# Designing a minibinder against DesR

A leucine projects from a helix of the two-component response regulator DesR, with valines and alanines forming a largely hydrophobic surface around it. This is the site for our 80-residue helical minibinder. Every structure and outcome here is computed, and none has been measured.

Target sequence: MAVIRVALAHRGTLVRGALAAVLARENDLDVVAELDRSEDVLHVAGRRPHVVLLDPQLPGRIRIEDLCRKLTGPGVLVLIDHEAIAATSLALVKQAPRIGLIATDATTDQLVQAVRDVAKGLPVVDVRLAVAALKAGDNPLTDRECEVLRQVTTGATAQEIARTLSLSAGTVRNYLSRILAKTGARSRIEAIRKAQDAGWI

Starting binder: SAQEGRELSDLADALKTEIRKLKRQGALTAAQADDLISRTDALQAYAGSPDQAIVDAVRFGLTEIFYRVMPVRHEARQRQ

Folding the sequences together gives this model.
């Protein structure tokens, strides 16, 4: 009967304490560290954790993607709000299967089982997170193209958009043409729908 | 549960859509894409099972395919 050593890294003191209490009730889990900054997590190897339970919004000097890449020994289980999927979450997926993804609205039983599965090297992802990640694409639109397309959603004419963005009307029409090409849309309405569905605007 | 089965079927559909896209982009070979789609279809057929052990196996299998597909998508998008 092996004990799974867990390091818990979360920004919120109350939430971190509650998570630690949940995990500590299990006779096969041992919380060996509680951390609230990314740079402190780099030193967790001295505690020999099998699993790091990680808040992707953990403050500190080290980006979460880089932190996960540097944590080569333990499995990593990341707590993600499935209603606020971000580019950070998608970048972490490429380090699979070592990185597990669980939703913040998981039950305590789901959390405990996810920790056990990650410790065994099993793939873990909340199905709703996985669907959201697959539907969310890298945004093919530039920032300027997004600004133009957002203005179209208000019903602004090319001339109105040009004035708002300090561009010529011809330049705005060129942006709209590129937006249609990049989105694969046959109309401005379709481009708006595709961009909104993908979360680009 | 019935909700879990629907969620797993949604995941399978989303995976197949992405695999077909990666095939069109040349990021997956036809053989790779056809294999992944076939495996996804086979798992999806059991997503609605009343047997939780079967549902768990479907979930693990689709999760494994997800983790195979996403790095390929990431690499392909870096080239756009």
């Amino acid at each position: 009967m092996a004990v799974i050593r867990v390091a818990l890294a979360h920004r919120g003191t109350l939430v971190r304490g509650a998570l630690a209490a949940v995990l500590a009730r299990e006779n096969d889990l041992d919380v060996v560290a509680e951390l609230d900054r990314s740079e402190d997590v780099l030193h967790v190897a001295g505690r020999r954790p099998h699993v790091v339970l990680l808040d992707p919004q953990l403050p500190g000097r080290i980006r979460i993607e880089d932190l996960c890449r540097k944590l080569t020994g333990p499995g990593v289980l990341v707590l993600i709000d499935h209603e606020a999927i971000a580019a950070t979450s998608l970048a972490l997926v490429k380090q699979a299967p070592r990185i597990g993804l669980i939703a913040t609205d998981a039950t305590t039983d789901q959390l405990v089982q996810a920790v056990r599965d990650v410790a065994k090297g099993l793939p873990v992802v909340d199905v709703r997170l996985a669907v959201a990640a697959l539907k969310a694409g890298d945004n093919p639109l530039t920032d300027r193209e997004c600004e133009v397309l957002r203005q179209v959603t208000t019903g602004a004419t090319a001339q109105e958009i040009a004035r708002t963005l300090s561009l010529s009307a011809g330049t705005v029409r060129n942006y709209l043409s590129r937006i249609l090409a990049k989105t694969g849309a046959r109309s401005r309405i379709e481009a708006i729908r595709k961009a909104q569905d993908a979360g680009w605007i | 549960s019935a909700q879990e089965g629907r969620e797993l079927s949604d995941l399978a559909d989303a995976l197949k859509t992405e695999i077909r896209k990666l095939k069109r982009q040349g990021a997956l070979t036809a053989a790779q894409a056809d294999d992944l789609i076939s495996r996804t279809d086979a798992l999806q057929a059991y997503a609605g099972s009343p047997d939780q052990a079967i549902v768990d196996a479907v979930r693990f299998g689709l999760t494994e395919i997800f983790y195979r597909v996403m790095p390929v998508r990431h690499e392909a998008r870096q080239r756009q």

That leucine is the target's Leu134. At the start it meets Ala14, Leu15 and Glu18 from binder helix 1, and Phe66 and Met70 from helix 3. Throughout, residues numbered up to 80 are the binder's and higher ones are the target's. Each round mutates the working design, the best binder so far.

1. What happens with Glu18Met, Phe60His and Pro71Glu? Prediction: the variant scores above the starting binder and becomes the working design. Met18 keeps the contact with target Leu134, offering a nonpolar partner in place of a charged one. On helix 3, Phe60 only grazes Asp117 and Pro123, whereas His60 rests against Leu122. Position 71 has no lasting contact either way. Better packing may explain the gain, but no single mutation can claim it.

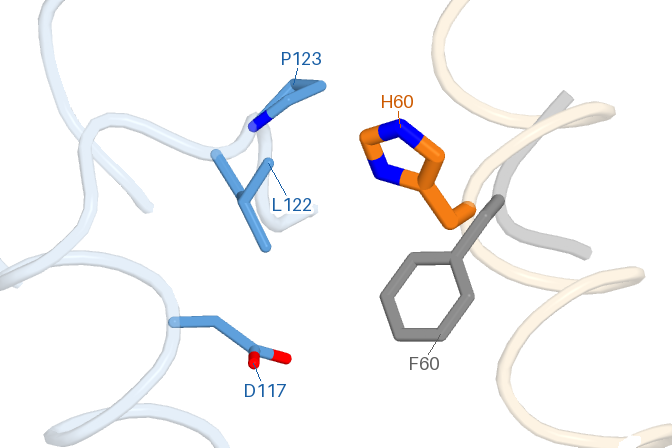
Phe60His near Asp117, Leu122 and Pro123, with the old side chain gray, the new one orange and target residues blue. In every panel, a dashed line is a polar contact in that particular model; the text follows the consensus of the predictions, so the two can differ.

2. How do Leu15Phe, His60Arg and Val69Arg fare? Prediction: they score far below the working design, and no reliable binding pose emerges. Beforehand, Leu15 lies against target Leu134, Val69 brushes it, and His60 meets Leu122. Extra bulk and positive charge may be hard to fit beside these leucines, though the culprit is unknown.

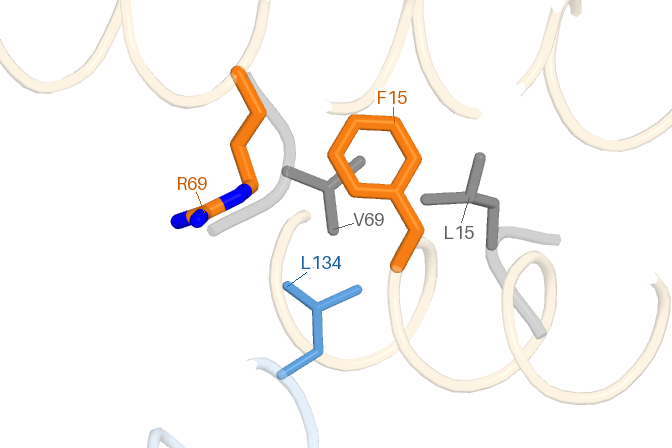
Leu15Phe and Val69Arg with target Leu134.

3. What does Arg77Met do, near the end of helix 3? Prediction: it scores about level with the working design and is not kept. Arg77 lies against target Asp138 and Asn139 and hydrogen-bonds to the latter's backbone. Methionine's side chain cannot donate that bond and only skims Asn139. Binder Arg73 gains a contact with Gly137, which may compensate.

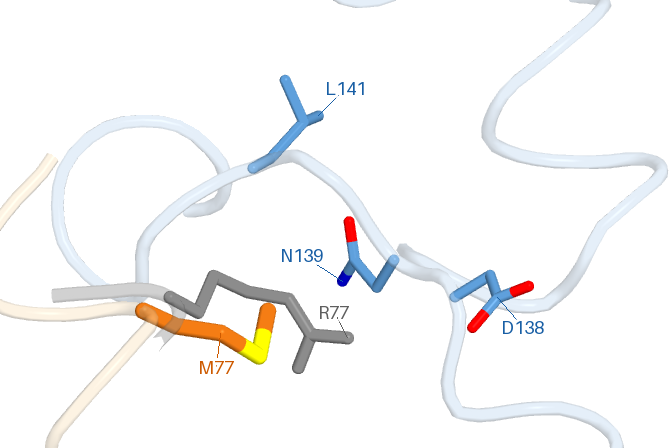
Arg77Met with target Asp138, Asn139 and Leu141.

4. What about Glu7Asp, Arg59Asn and Gln78Asp? Prediction: the result is roughly a tie, so the working design stands. Either acid at position 7 makes only glancing contact with target Val127 and Arg128. Asn59 just reaches Val127, where Arg59 has no steady partner. Asp78 loses glutamine's packing and hydrogen bonds with Asp143, and the contacts do not explain why this costs so little.

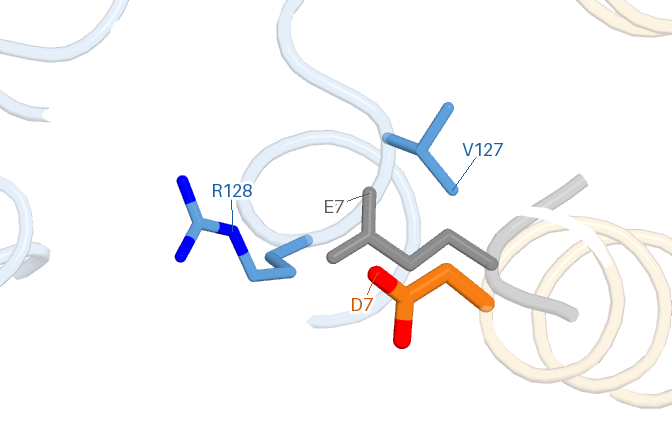
Glu7Asp with target Val127 and Arg128.

5. Where do Leu15Val, Met18Asp and Gln80His leave us? Prediction: the variant scores about the same and is set aside. Val15 and Asp18, though shorter, still reach target Leu134, while the binder's last residue trades a faint touch on Thr142 for one on Lys182. Binder Arg77 gains a salt bridge to Asp143 as Arg73 loses its hydrogen bond to Ala133, so gains and losses may cancel.

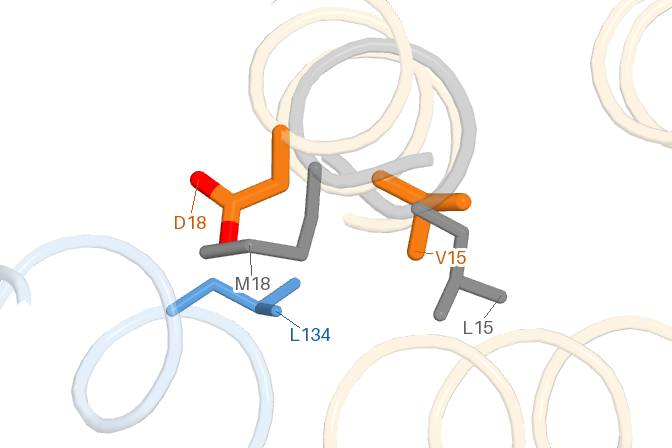
Met18Asp and Leu15Val with target Leu134.

6. What follows from Glu7Tyr, Phe66Asp and Gln78Asp? Prediction: this combination scores far below the working design, with no dependable pose. Phe66 normally sits among target Val93, Val125, Ala130, Ala133 and Leu134, where burying a carboxylate should be costly. That makes Phe66Asp the likeliest cause, since Glu7 is peripheral and Gln78Asp is tolerated in round 4, but the mutation is not tested alone.

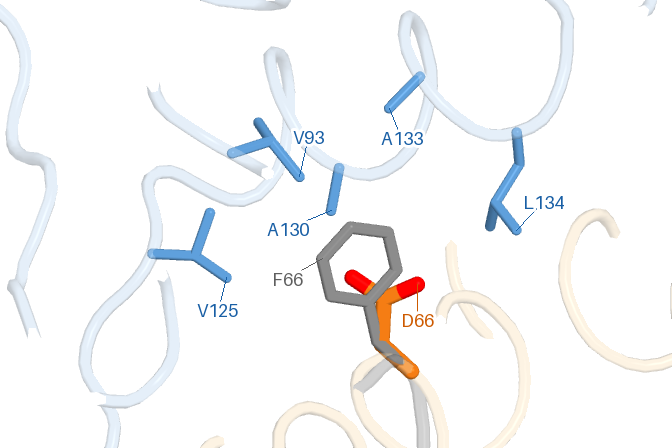
Phe66Asp laid onto the earlier pose, with target Val93, Val125, Ala130, Ala133 and Leu134.

7. How does the binder respond to Asp10Glu, Ala31Lys and Thr63Ile? Prediction: it scores above the working design, and all three mutations carry forward. The longer Glu10 settles against target Val131, which aspartate hardly reaches. Ile63 puts a wholly nonpolar side chain against Pro123, though it gives up Val125. Position 31, on helix 2, makes no steady contact. Binder Leu8 and Arg59 also close onto Val127, so the benefit may come from improved packing in several places.

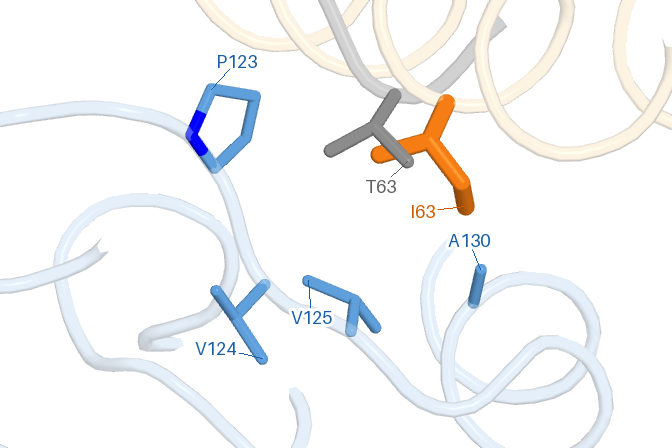
Thr63Ile with target Pro123, Val124, Val125 and Ala130.

8. What does Gln78Ala do alone? Prediction: it scores below the working design. Gln78 lies against target Thr142 and Asp143, hydrogen-bonding to both the side chain and backbone of the aspartate. Alanine has neither the reach nor the amide for this. These contacts seem useful in the present design, although round 4 shows that losing them need not always lower the result.

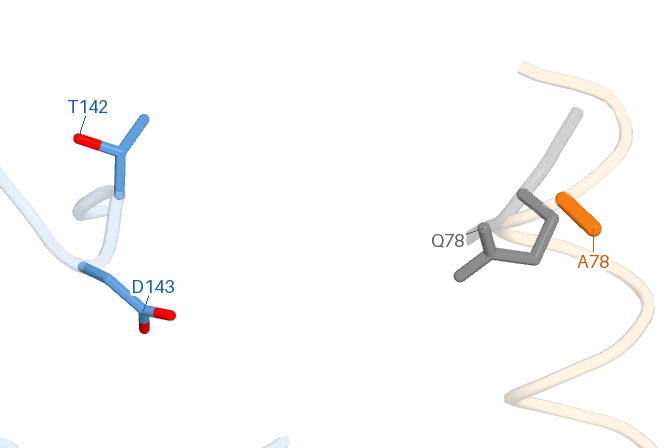
Gln78Ala with target Thr142 and Asp143.

9. What should we expect from Ala14Leu, on helix 1? Prediction: the variant scores below the working design. Alanine touches target Leu134, and leucine extends to Val131 and Lys135 as well. Across the interface, however, binder Phe66 loses Ala96 and Pro97, and Met70 loses Pro97. The larger side chain may alter how the helices sit, so more local contact need not mean a better fit.

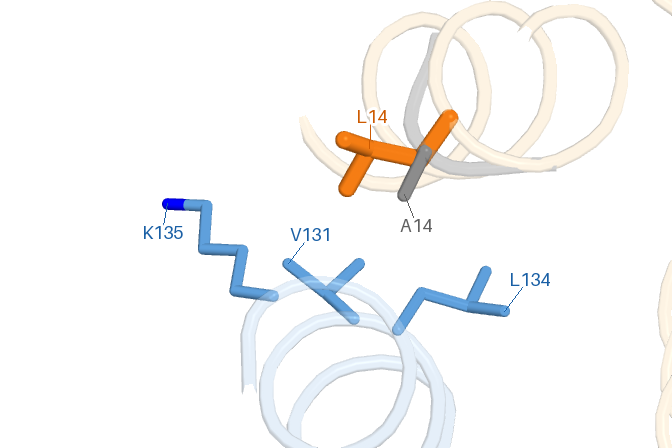
Ala14Leu with target Val131, Leu134 and Lys135.

10. How do Met18Phe, Gln25Met and Phe66Tyr compare? Prediction: together they score below the working design. Phe18 adds target Gly137 to its Leu134 contact, and Met25 drops a faint touch on Asp138. Tyr66 stays on the hydrophobic patch but leaves Ala96 and Pro97, while binder Arg73 loses its bond to Ala133. The added hydroxyl may suit this nonpolar setting poorly, though the other mutations could also be responsible.

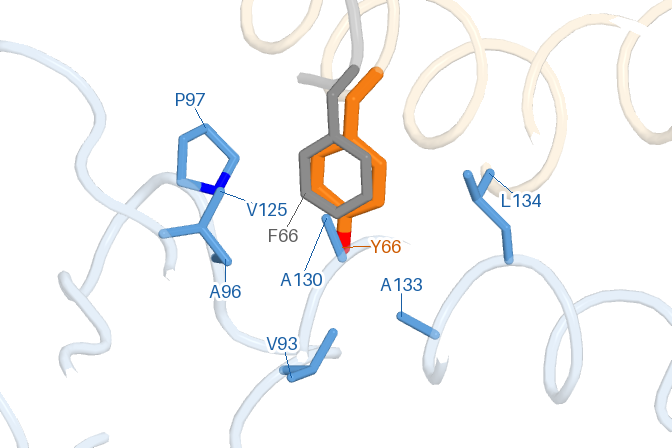
Phe66Tyr with target Val93, Ala96, Pro97, Val125, Ala130, Ala133 and Leu134.

11. What comes of Ala14Asp, Lys21Phe and Gln25His, all on helix 1? Prediction: they score below the working design. Asp14 exchanges packing against target Leu134 for a salt bridge to Lys135. Phe21 gives up lysine's salt bridge to Asp138, and neither it nor His25 finds a steady partner. The new ion pair apparently does not repay the loss of the old one and of a hydrophobic contact.

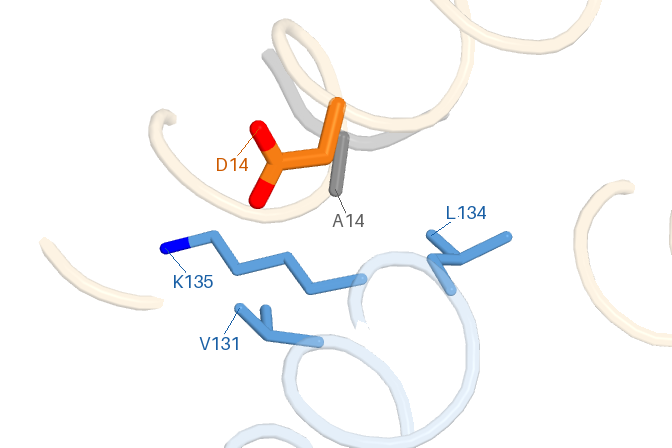
Ala14Asp with target Val131, Leu134 and Lys135.

12. What if the mutations are Tyr67Trp, Arg73Tyr and Gln80Asp? Prediction: the binder scores below the working design, and its pose shifts. Tyr67 rests on target Pro97 and Pro123, whereas Trp67 meets Val93, Ala96 and Val125. Tyr73 touches Gly137 but forfeits arginine's salt bridge to Asp138 and its backbone hydrogen bonds to Ala133, Ala136 and Gly137. Asp80 loses only marginal contacts. Either the bulkier ring or the lost polar network could account for the drop.

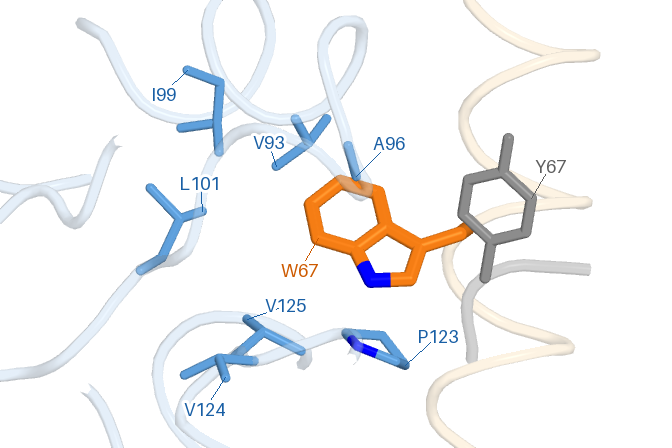
Tyr67Trp with target residues including Val93, Ala96, Pro123 and Val125.

13. Where does Gln78Leu land? Prediction: it scores below the working design. Leucine is close to glutamine in size, yet it keeps no hold on target Thr142 or Asp143, and binder His74 also loses its hydrogen bond to Asp143. Read alongside the alanine result, this suggests that glutamine's amide matters more than its bulk in this design.

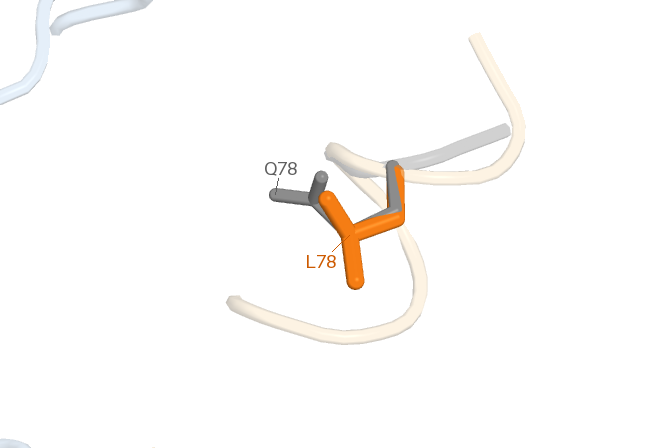
Gln78Leu, with the old binder laid onto the new pose.

14. What is the effect of Leu8Glu, His74Asn and Arg77Ala? Prediction: the set scores below the working design. Glu8 scarcely reaches target Val127, against which leucine nestles. Asn74 loses the hydrogen bond to Asp143 and merely brushes Lys94. Ala77 loses the salt bridge to Asp143, along with contacts to Asn139 and Leu141. Both hydrophobic and polar contacts suffer, and their shares cannot be separated.

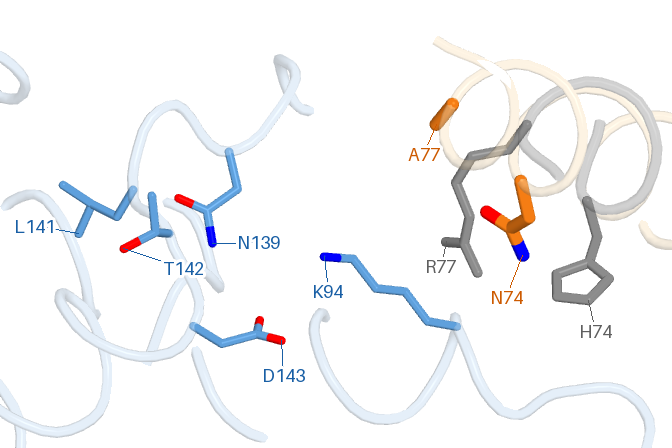
Arg77Ala and His74Asn with target Lys94, Asn139, Leu141, Thr142 and Asp143.

15. How does Ala14Gly turn out? Prediction: it scores below the working design. Without its methyl group, position 14 only grazes target Leu134, and glycine also tends to destabilize helices. Since leucine and the aspartate-containing variant fall short too, the position seems to favor a small nonpolar side chain.

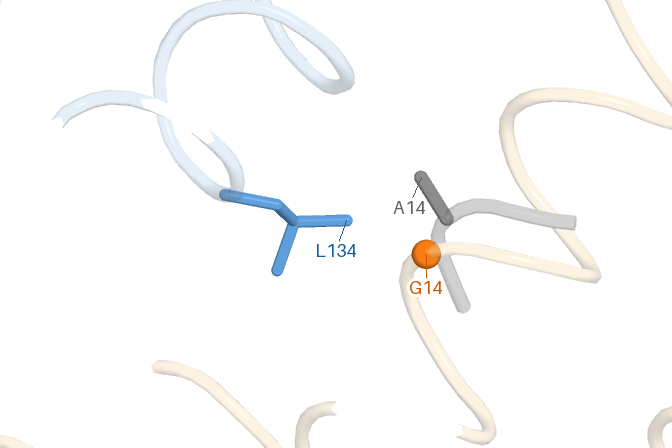
Ala14Gly with target Leu134.

16. What happens with Phe66Pro, within helix 3? Prediction: the variant scores far below the working design and cannot be placed on the target with confidence. The mutation removes the ring that spans target Ala96, Pro97, Val125, Ala130, Ala133 and Leu134. Proline also lacks the backbone NH that a helix needs, so lost packing and a distorted helix may both contribute.

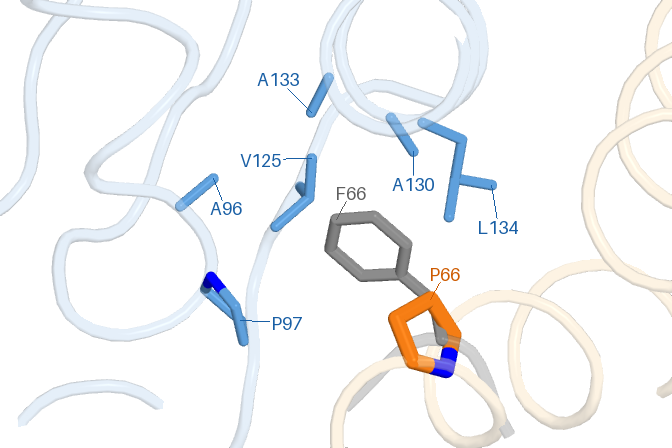
Phe66Pro laid onto the earlier pose, with target Ala96, Pro97, Val125, Ala130, Ala133 and Leu134.

17. What does Leu8Ile bring? Prediction: it scores below the working design. Leucine sits against target Val127, while isoleucine makes only light contact. The two are equal in size and both hydrophobic, but isoleucine branches nearer the backbone, so shape probably makes the difference.

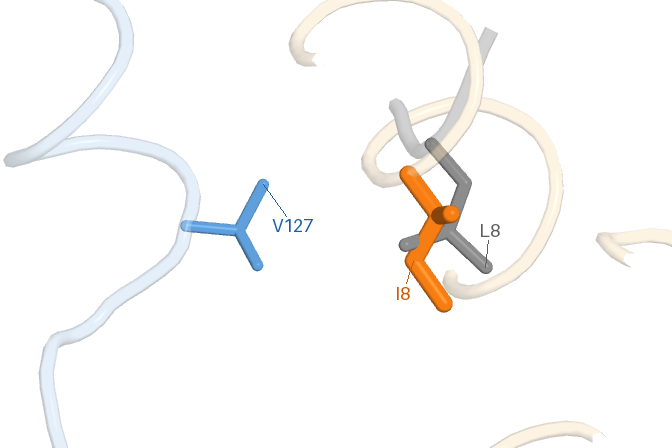
Leu8Ile with target Val127.

18. How does Tyr67Ile fare? Prediction: it scores above the working design and is kept. Ile67 retains target Pro97 and exchanges Pro123 for Ala96. Its binder neighbors adjust, with Ile63 moving from Pro123 to Val125, and Phe66 from Ala96 and Pro97 to Val93. A compact aliphatic side chain may let helix 3 settle better on this nonpolar surface. Phe66 leaves the same residues in several lower-scoring variants, so that movement alone cannot explain their results.

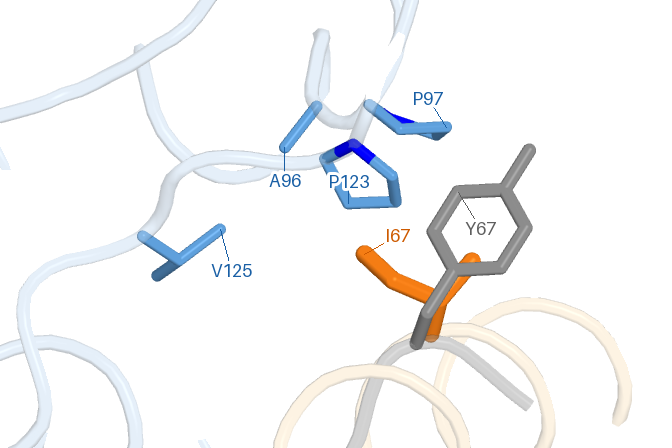
Tyr67Ile with target Ala96, Pro97, Pro123 and Val125.

The best design overall comes from round 18. It carries Asp10Glu, Glu18Met, Ala31Lys, Phe60His, Thr63Ile, Tyr67Ile and Pro71Glu, scores far above the start, and has a confidently predicted interface.

Final binder: SAQEGRELSELADALKTMIRKLKRQGALTAKQADDLISRTDALQAYAGSPDQAIVDAVRHGLIEIFIRVMEVRHEARQRQ

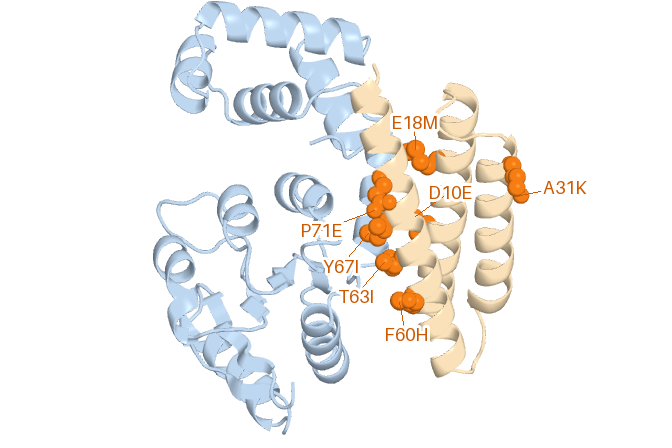
The final complex, with the target pale blue, the binder pale orange and side chains that differ from the start as orange spheres.

What, then, does DesR want from a binder? The predictions favor a closely fitted hydrophobic face built from two helices. On helix 3, that means phenylalanine at 66 against target Val93, Ala130, Ala133 and Leu134, with compact nonpolar neighbors: isoleucine at 67 and, less certainly, at 63. On helix 1, Leu8 and Leu11 cover target Val127, while a small Ala14 joins Leu15 and Met18 around Leu134. Positions 15 and 18 appear to tolerate shorter side chains.

Around this face, the predictions favor polar partners. Binder Glu10 pairs with target Lys135, Lys21 pairs with Asp138, and Arg73 bonds to the backbone of Ala133. Glutamine at 78 scores above alanine or leucine, although it is not among the final design's steady contacts.

The predictions argue most strongly against proline at 66, probably against a charge there, and against combining extra bulk at 15 with arginines at 60 and 69. They also discourage enlarging or shrinking Ala14 and changing the branching of Leu8.